Design review of a minibinder against ribosomal protein bL33m

The starting design is a helical minibinder of 85 residues that lays its first two helices against strands and loops of the large ribosomal subunit protein bL33m from Pterygota. All structures and outcomes here are computed predictions, and none has been tested experimentally.

The target sequence, possibly one domain of the protein: MRLTNVLFKKVKSKRIMVVLESVVSGHQFNAFRERLADKLEVIRFDPYIQKESLYRERKRIRSA

The starting binder: PSSRQIVRMLVLATATLREIVDGLRRAGPMAEPIRRHYIRNVSTVLELINRMIAKVEADGGPPEDLRALRDARRISREILAALRQ

Structure prediction before any mutation:
Amino acid sequence: MRLTNVLFKKVKSKRIMVVLESVVSGHQFNAFRERLADKLEVIRFDPYIQKESLYRERKRIRSA
Amino acid sequence: PSSRQIVRMLVLATATLREIVDGLRRAGPMAEPIRRHYIRNVSTVLELINRMIAKVEADGGPPEDLRALRDARRISREILAALRQ
């Protein structure tokens, strides 16, 4: 790791991939957020129930 | 999303899970993995409802939101009871 990366506290940190899960059906999709941001909660169309549903972060996934 | 949007989604989630579980129960005995799946999902929704009730009460939020959440809580508890029979 380069020292320059340690010396610069970025306002926007590295992005991570997370799994979001429908509270109704368990349908999942992947999304990105800043590592230091709050856990995602989004309202998204759930294709299993054909309705909008609340999605919550289930787990983190590393990039690639 | 706003607190009001989350309340609306929890009410919708509860109604949808009720329809799903009622339909599965009419279709006959529920396979164990399917039953466990819906117990997990309804339990998660109930936990979220309880957290939102506390938040709306603490924030002095609209009484209609509290009524909707309490109704959804009652329904979610009924769904869980039916799944655990």

At the binder's N terminus, P1 rests on target E41 and I43. Along helix 1, Q5 meets target I43, M9 lies against target I43, E52 and S53, and L17 touches target V24. Binder T16 contacts target V24 and I49 and hydrogen bonds to target K51, which also forms a salt bridge with binder E19. On helix 2, H37 and N41 hydrogen bond to the target backbone at S25 and V24 respectively, while V45 covers target V23 and L48 leans on target R56. Binder R40 pairs with target E21 but lies near the like charge of target R58, as binder R51 does near target R56. Each mutant is compared with the baseline, the best design up to that point.

The first mutant combines Q to L at position 5 with M to F at position 9. Both original residues touch target I43, and the methionine also reaches E52 and S53. The pair is predicted to be strongly deleterious. Both new side chains still meet target I43, but F9 loses target S53. Elsewhere, binder P1 leaves target I43 and binder L10 gains target L54. A rigid ring may fit this strand surface poorly, though the two replacements cannot be separated.

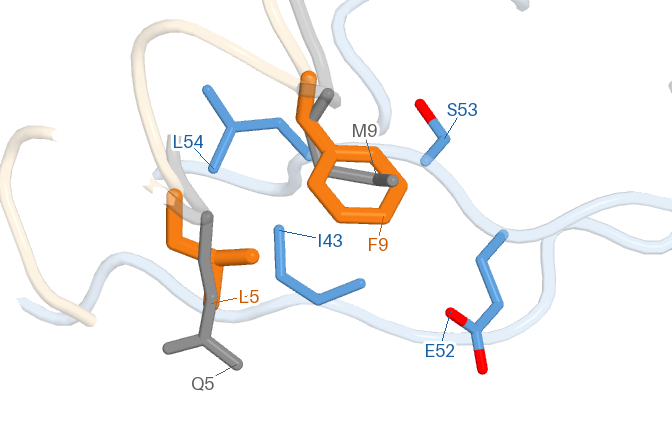
Q to L at position 5 and M to F at position 9, with old side chains in gray, new ones in orange, and target I43, E52, S53 and L54 in blue. Here and below, any dashes link polar atoms that lie close in one sampled model; the text counts only contacts that most of the models share.

P to A at position 1 replaces the ring resting on target E41 and I43. The prediction is strongly deleterious. Alanine only grazes those residues, and new contacts from binder L10 to target L54 and binder E47 to target R56 do not compensate. Proline probably helps seat this end of the binder.

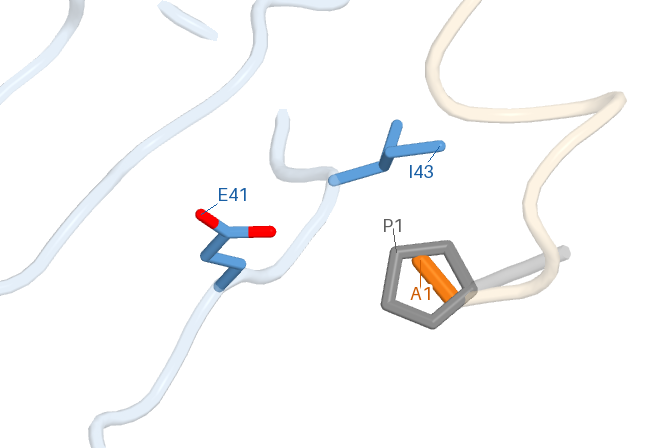
P to A at position 1, beside target E41 and I43.

On helix 2, L to K at position 48 changes the residue leaning on target R56. This is predicted to be neutral, and leucine stays. The lysine instead forms a salt bridge with target E41 and lies against target L54, apparently trading the old contact for others of similar worth.

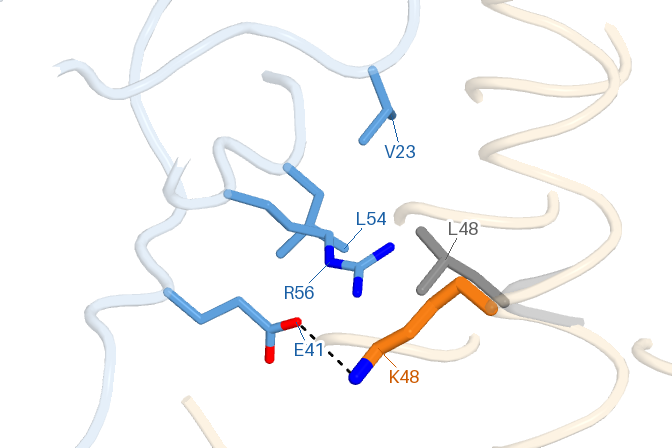
L to K at position 48, with target V23, E41, L54 and R56.

I to K at position 20 alters a side chain that only brushes target V24 and I49. The replacement is predicted to be strongly deleterious, and the binder can no longer be placed with confidence. Such light contacts do not explain this, but a charge may be poorly tolerated beside these nonpolar residues or between the binder's own helices.

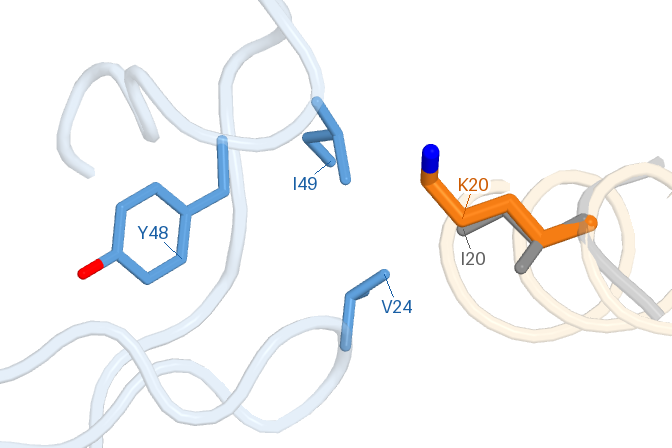
I to K at position 20, near target V24, Y48 and I49.

P to R at position 1 puts a long, charged side chain where proline meets target E41 and I43. The predicted effect is strongly deleterious, with no dependable binding arrangement. Together with the alanine result, this suggests that proline's compact shape matters more than a chance to pair with the nearby glutamate.

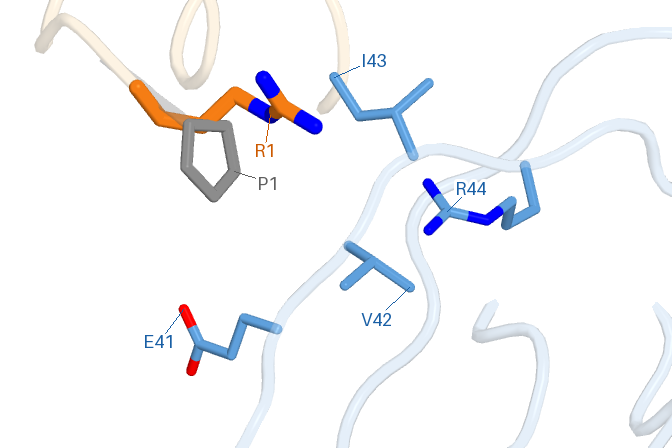
P to R at position 1, with target E41, V42, I43 and R44.

Binder R40 pairs with target E21 while sitting close to target R58. Changing R to L at position 40 is predicted to be deleterious. Leucine finds no lasting partner on the target, so the salt bridge seems to be worth more than any relief from charge repulsion.

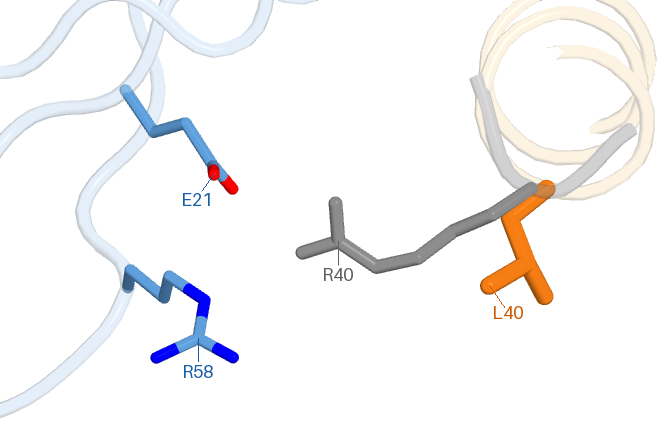
R to L at position 40, with target E21 and R58.

N to F at position 41 exchanges the amide that hydrogen bonds to the backbone of target V24 for an aromatic ring. This mutant is predicted to be strongly deleterious, and its position on the target becomes uncertain. Phenylalanine's side chain cannot make that bond and is probably too bulky so close to the loop.

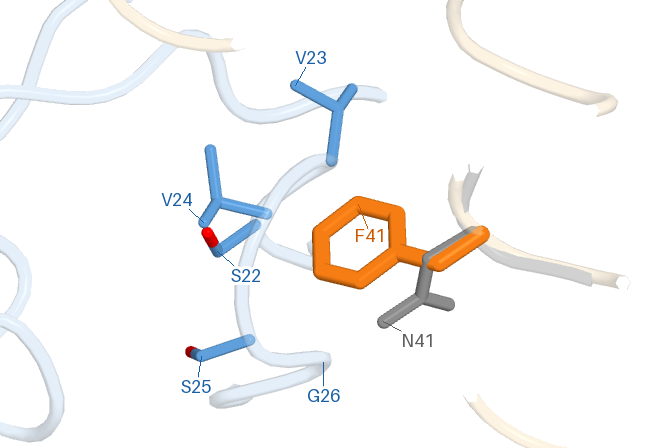
N to F at position 41, laid onto the baseline pose beside target S22 through G26.

The next mutant joins Q to L at position 5, which touches target I43, with N to Y at position 41, which bonds to the backbone of target V24. Together they are predicted to be strongly deleterious. No reliable pose emerges. The resemblance to the phenylalanine mutant points toward the ring at position 41, but the leucine has not been tested alone and may contribute.

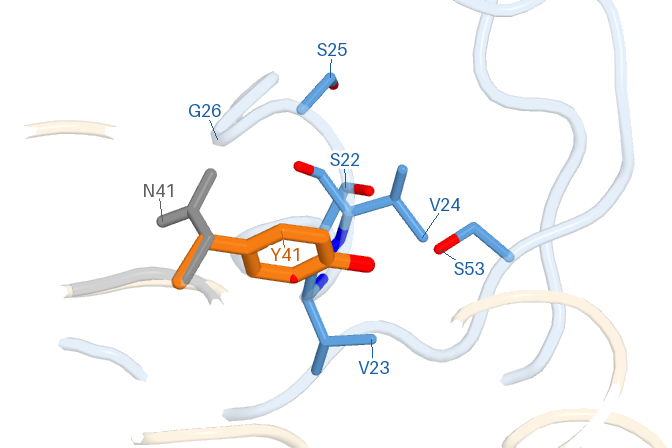
N to Y at position 41, laid onto the baseline pose with target S22 through G26 and S53.

E to D at position 19 and R to K at position 40 keep the charges of residues that pair with target K51 and E21, respectively. The combination is predicted to be neutral and is not kept. Lysine preserves the bridge to target E21 and no longer sits close to R58, while the shorter aspartate loses target K51. Either that bridge matters little, or its loss is offset at position 40.

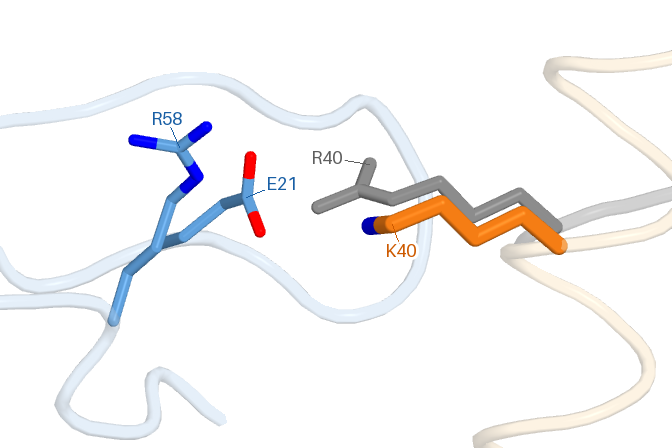
R to K at position 40, with target E21 and R58.

T to I at position 44 changes a residue in marginal contact with target R56. The prediction is deleterious. Isoleucine only skims target V23 and R56, so it may add nonpolar surface without burying it, although the contacts give no clear cause.

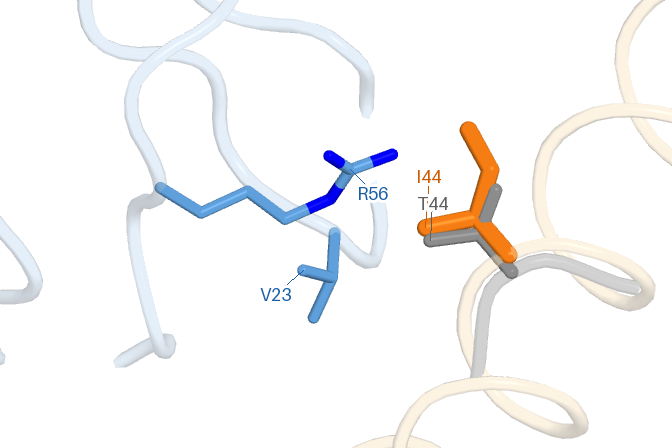
T to I at position 44, near target V23 and R56.

I to R at position 6 changes a residue in marginal contact with target E41 and L54. This replacement is predicted to be beneficial, and it enters the baseline. Arginine lies along target E41 and forms a salt bridge with it. Its reach and positive charge probably make use of an acidic group that isoleucine could not complement.

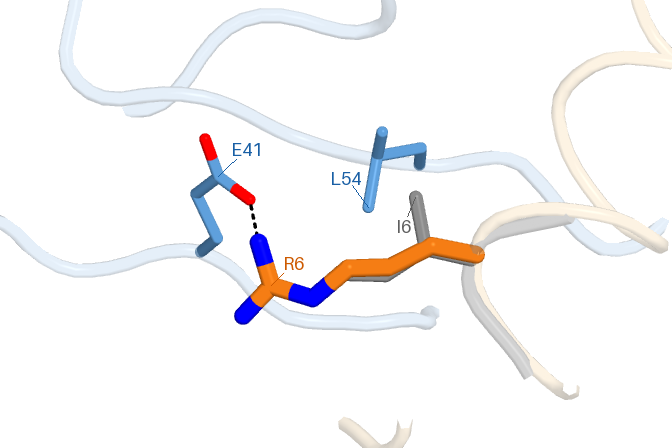
I to R at position 6, with target E41 and L54.

From this baseline, R to S at position 6 and E to D at position 19 shorten the partners of target E41 and K51. The result is predicted to be strongly deleterious, leaving no trustworthy placement. Aspartate was tolerated earlier alongside binder K40, which casts suspicion on the serine or the combination. Losing the bridge to target E41 is unlikely to be the whole reason, since the starting design lacks it too. Serine may also destabilize the helix.

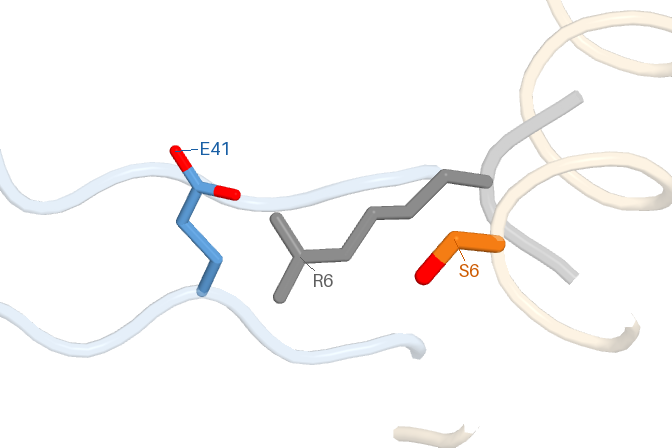
R to S at position 6, beside target E41.

M to I at position 9 comes together with H to K at position 37. The methionine lies on target I43, E52 and S53, while in this baseline the histidine only just reaches target S25. The pair is predicted to be beneficial, and both are carried forward. Isoleucine keeps methionine's contacts and adds target L54, and lysine hydrogen bonds to the backbone of target S25. Binder R6 loses its packing on target E41 but retains the salt bridge, and binder T16 loses its hydrogen bond to target K51. Fuller coverage of the strand, a better hold on the loop, or both may account for the gain.

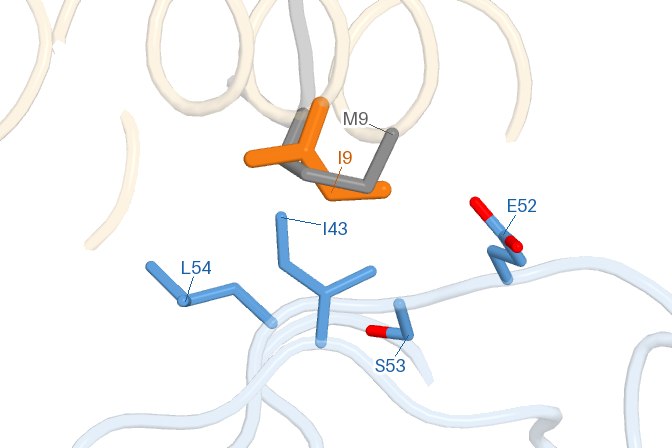
M to I at position 9, with target I43, E52, S53 and L54.

Q to E at position 5 alters a residue that now only grazes target I43, and E to A at position 64 alters a helix 3 residue with no persistent target contact. Their predicted effect is neutral, so the baseline stands. Contacts at both positions are unchanged, suggesting that neither contributes much to this interface.

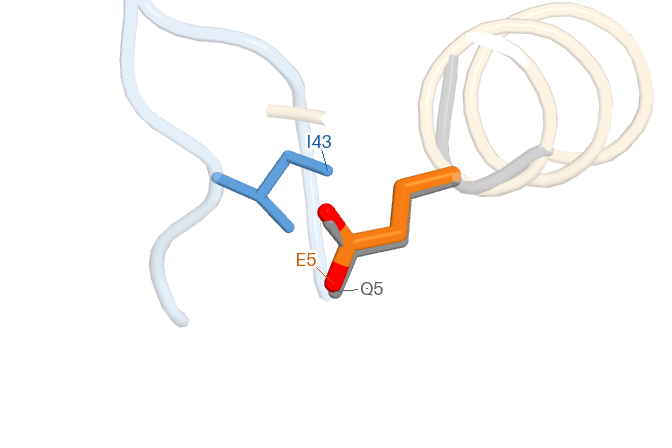
Q to E at position 5, beside target I43.

In the baseline, binder L12 rests on target E52 and binder N41 bonds to the backbone of target V24. A mutant with L to I at position 12 and N to K at position 41 is predicted to be deleterious. Isoleucine only brushes target K51 and E52. Lysine keeps the backbone bond and binder T16 regains its bond to target K51, but binder K37 loses its bond to target S25, and binder R40 parts from target E21 and R58. The longer, positive side chain may unsettle its basic neighbors on helix 2, though looser packing at position 12 could also be responsible.

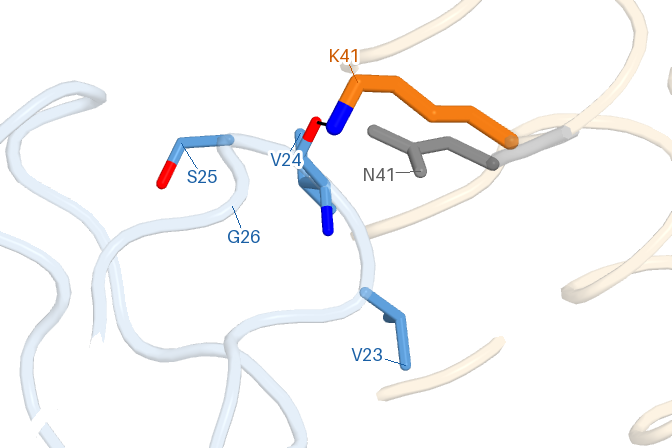
N to K at position 41, with target V23, V24, S25 and G26.

K to H at position 37 and R to N at position 40 replace the partners of the target S25 backbone and target E21. This combination is predicted to be deleterious. Histidine makes only faint contact with target S25, and asparagine holds nothing consistently. The lost salt bridge is a plausible cause, in line with the earlier leucine at position 40, and the lost hydrogen bond may add to it.

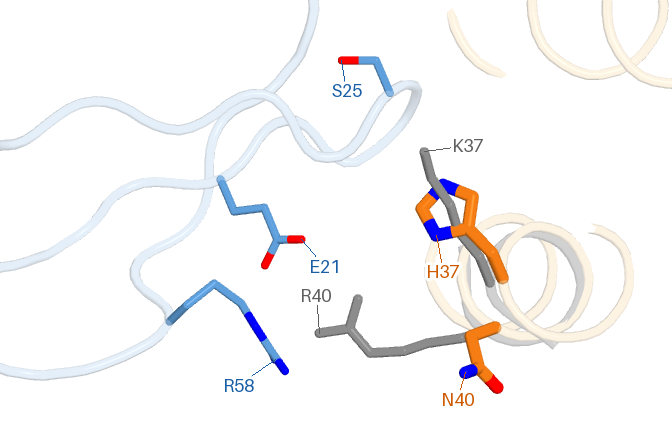
K to H at position 37 and R to N at position 40, with target E21, S25 and R58.

R to Q at position 8 changes a residue that forms a salt bridge with target E52 in the baseline, and L to V at position 17 changes one that rests on target V24. The prediction for the pair is strongly deleterious. Glutamine has no stable target contact, whereas valine still meets target V24. The missing charge pair is the most visible explanation, but valine is also smaller and less suited to a helix, so its share is unknown.

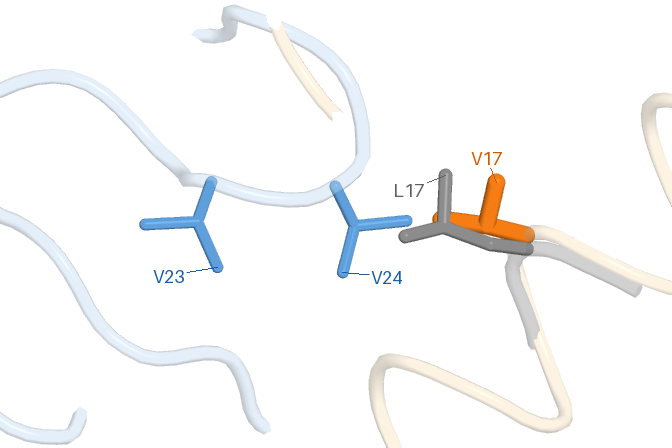
L to V at position 17, near target V23 and V24.

The best design overall carries I to R at position 6, M to I at position 9 and H to K at position 37. Relative to the start, these replacements together are predicted to be strongly beneficial, and the interface is modelled with confidence.

Its sequence: PSSRQRVRILVLATATLREIVDGLRRAGPMAEPIRRKYIRNVSTVLELINRMIAKVEADGGPPEDLRALRDARRISREILAALRQ

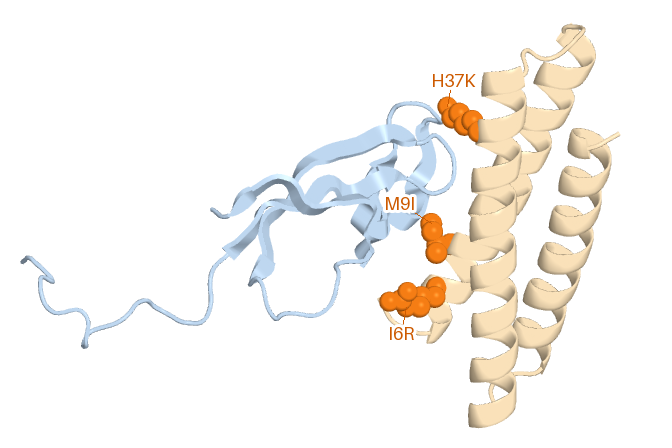
The final complex, with the target in pale blue, the binder in pale orange and the side chains that differ from the start as orange spheres.

The predictions favor a binder with aliphatic packing bordered by complementary charges. On helix 1, that means isoleucine at position 9 over target I43 and E52 through L54, leucine at 12 against target E52, and T16 and L17 at target V24, with proline at position 1 just ahead of the helix. Arginines at positions 6 and 8 suit target E41 and E52. On helix 2, position 40 calls for a positive side chain facing target E21, and the target loop from V23 to S25 is met by valine at 45 and by backbone hydrogen bonds from asparagine at 41 and lysine at 37. There appears to be some freedom at binder positions 48 and 64, and for glutamate at 5.

The same predictions argue against alanine or arginine at position 1, lysine at 20, isoleucine at 44, an uncharged residue at 40 and an aromatic ring at 41. Leucine at 5, serine at 6, glutamine at 8, phenylalanine at 9, isoleucine at 12, valine at 17 and lysine at 41 also warrant caution, although each is seen only alongside another replacement.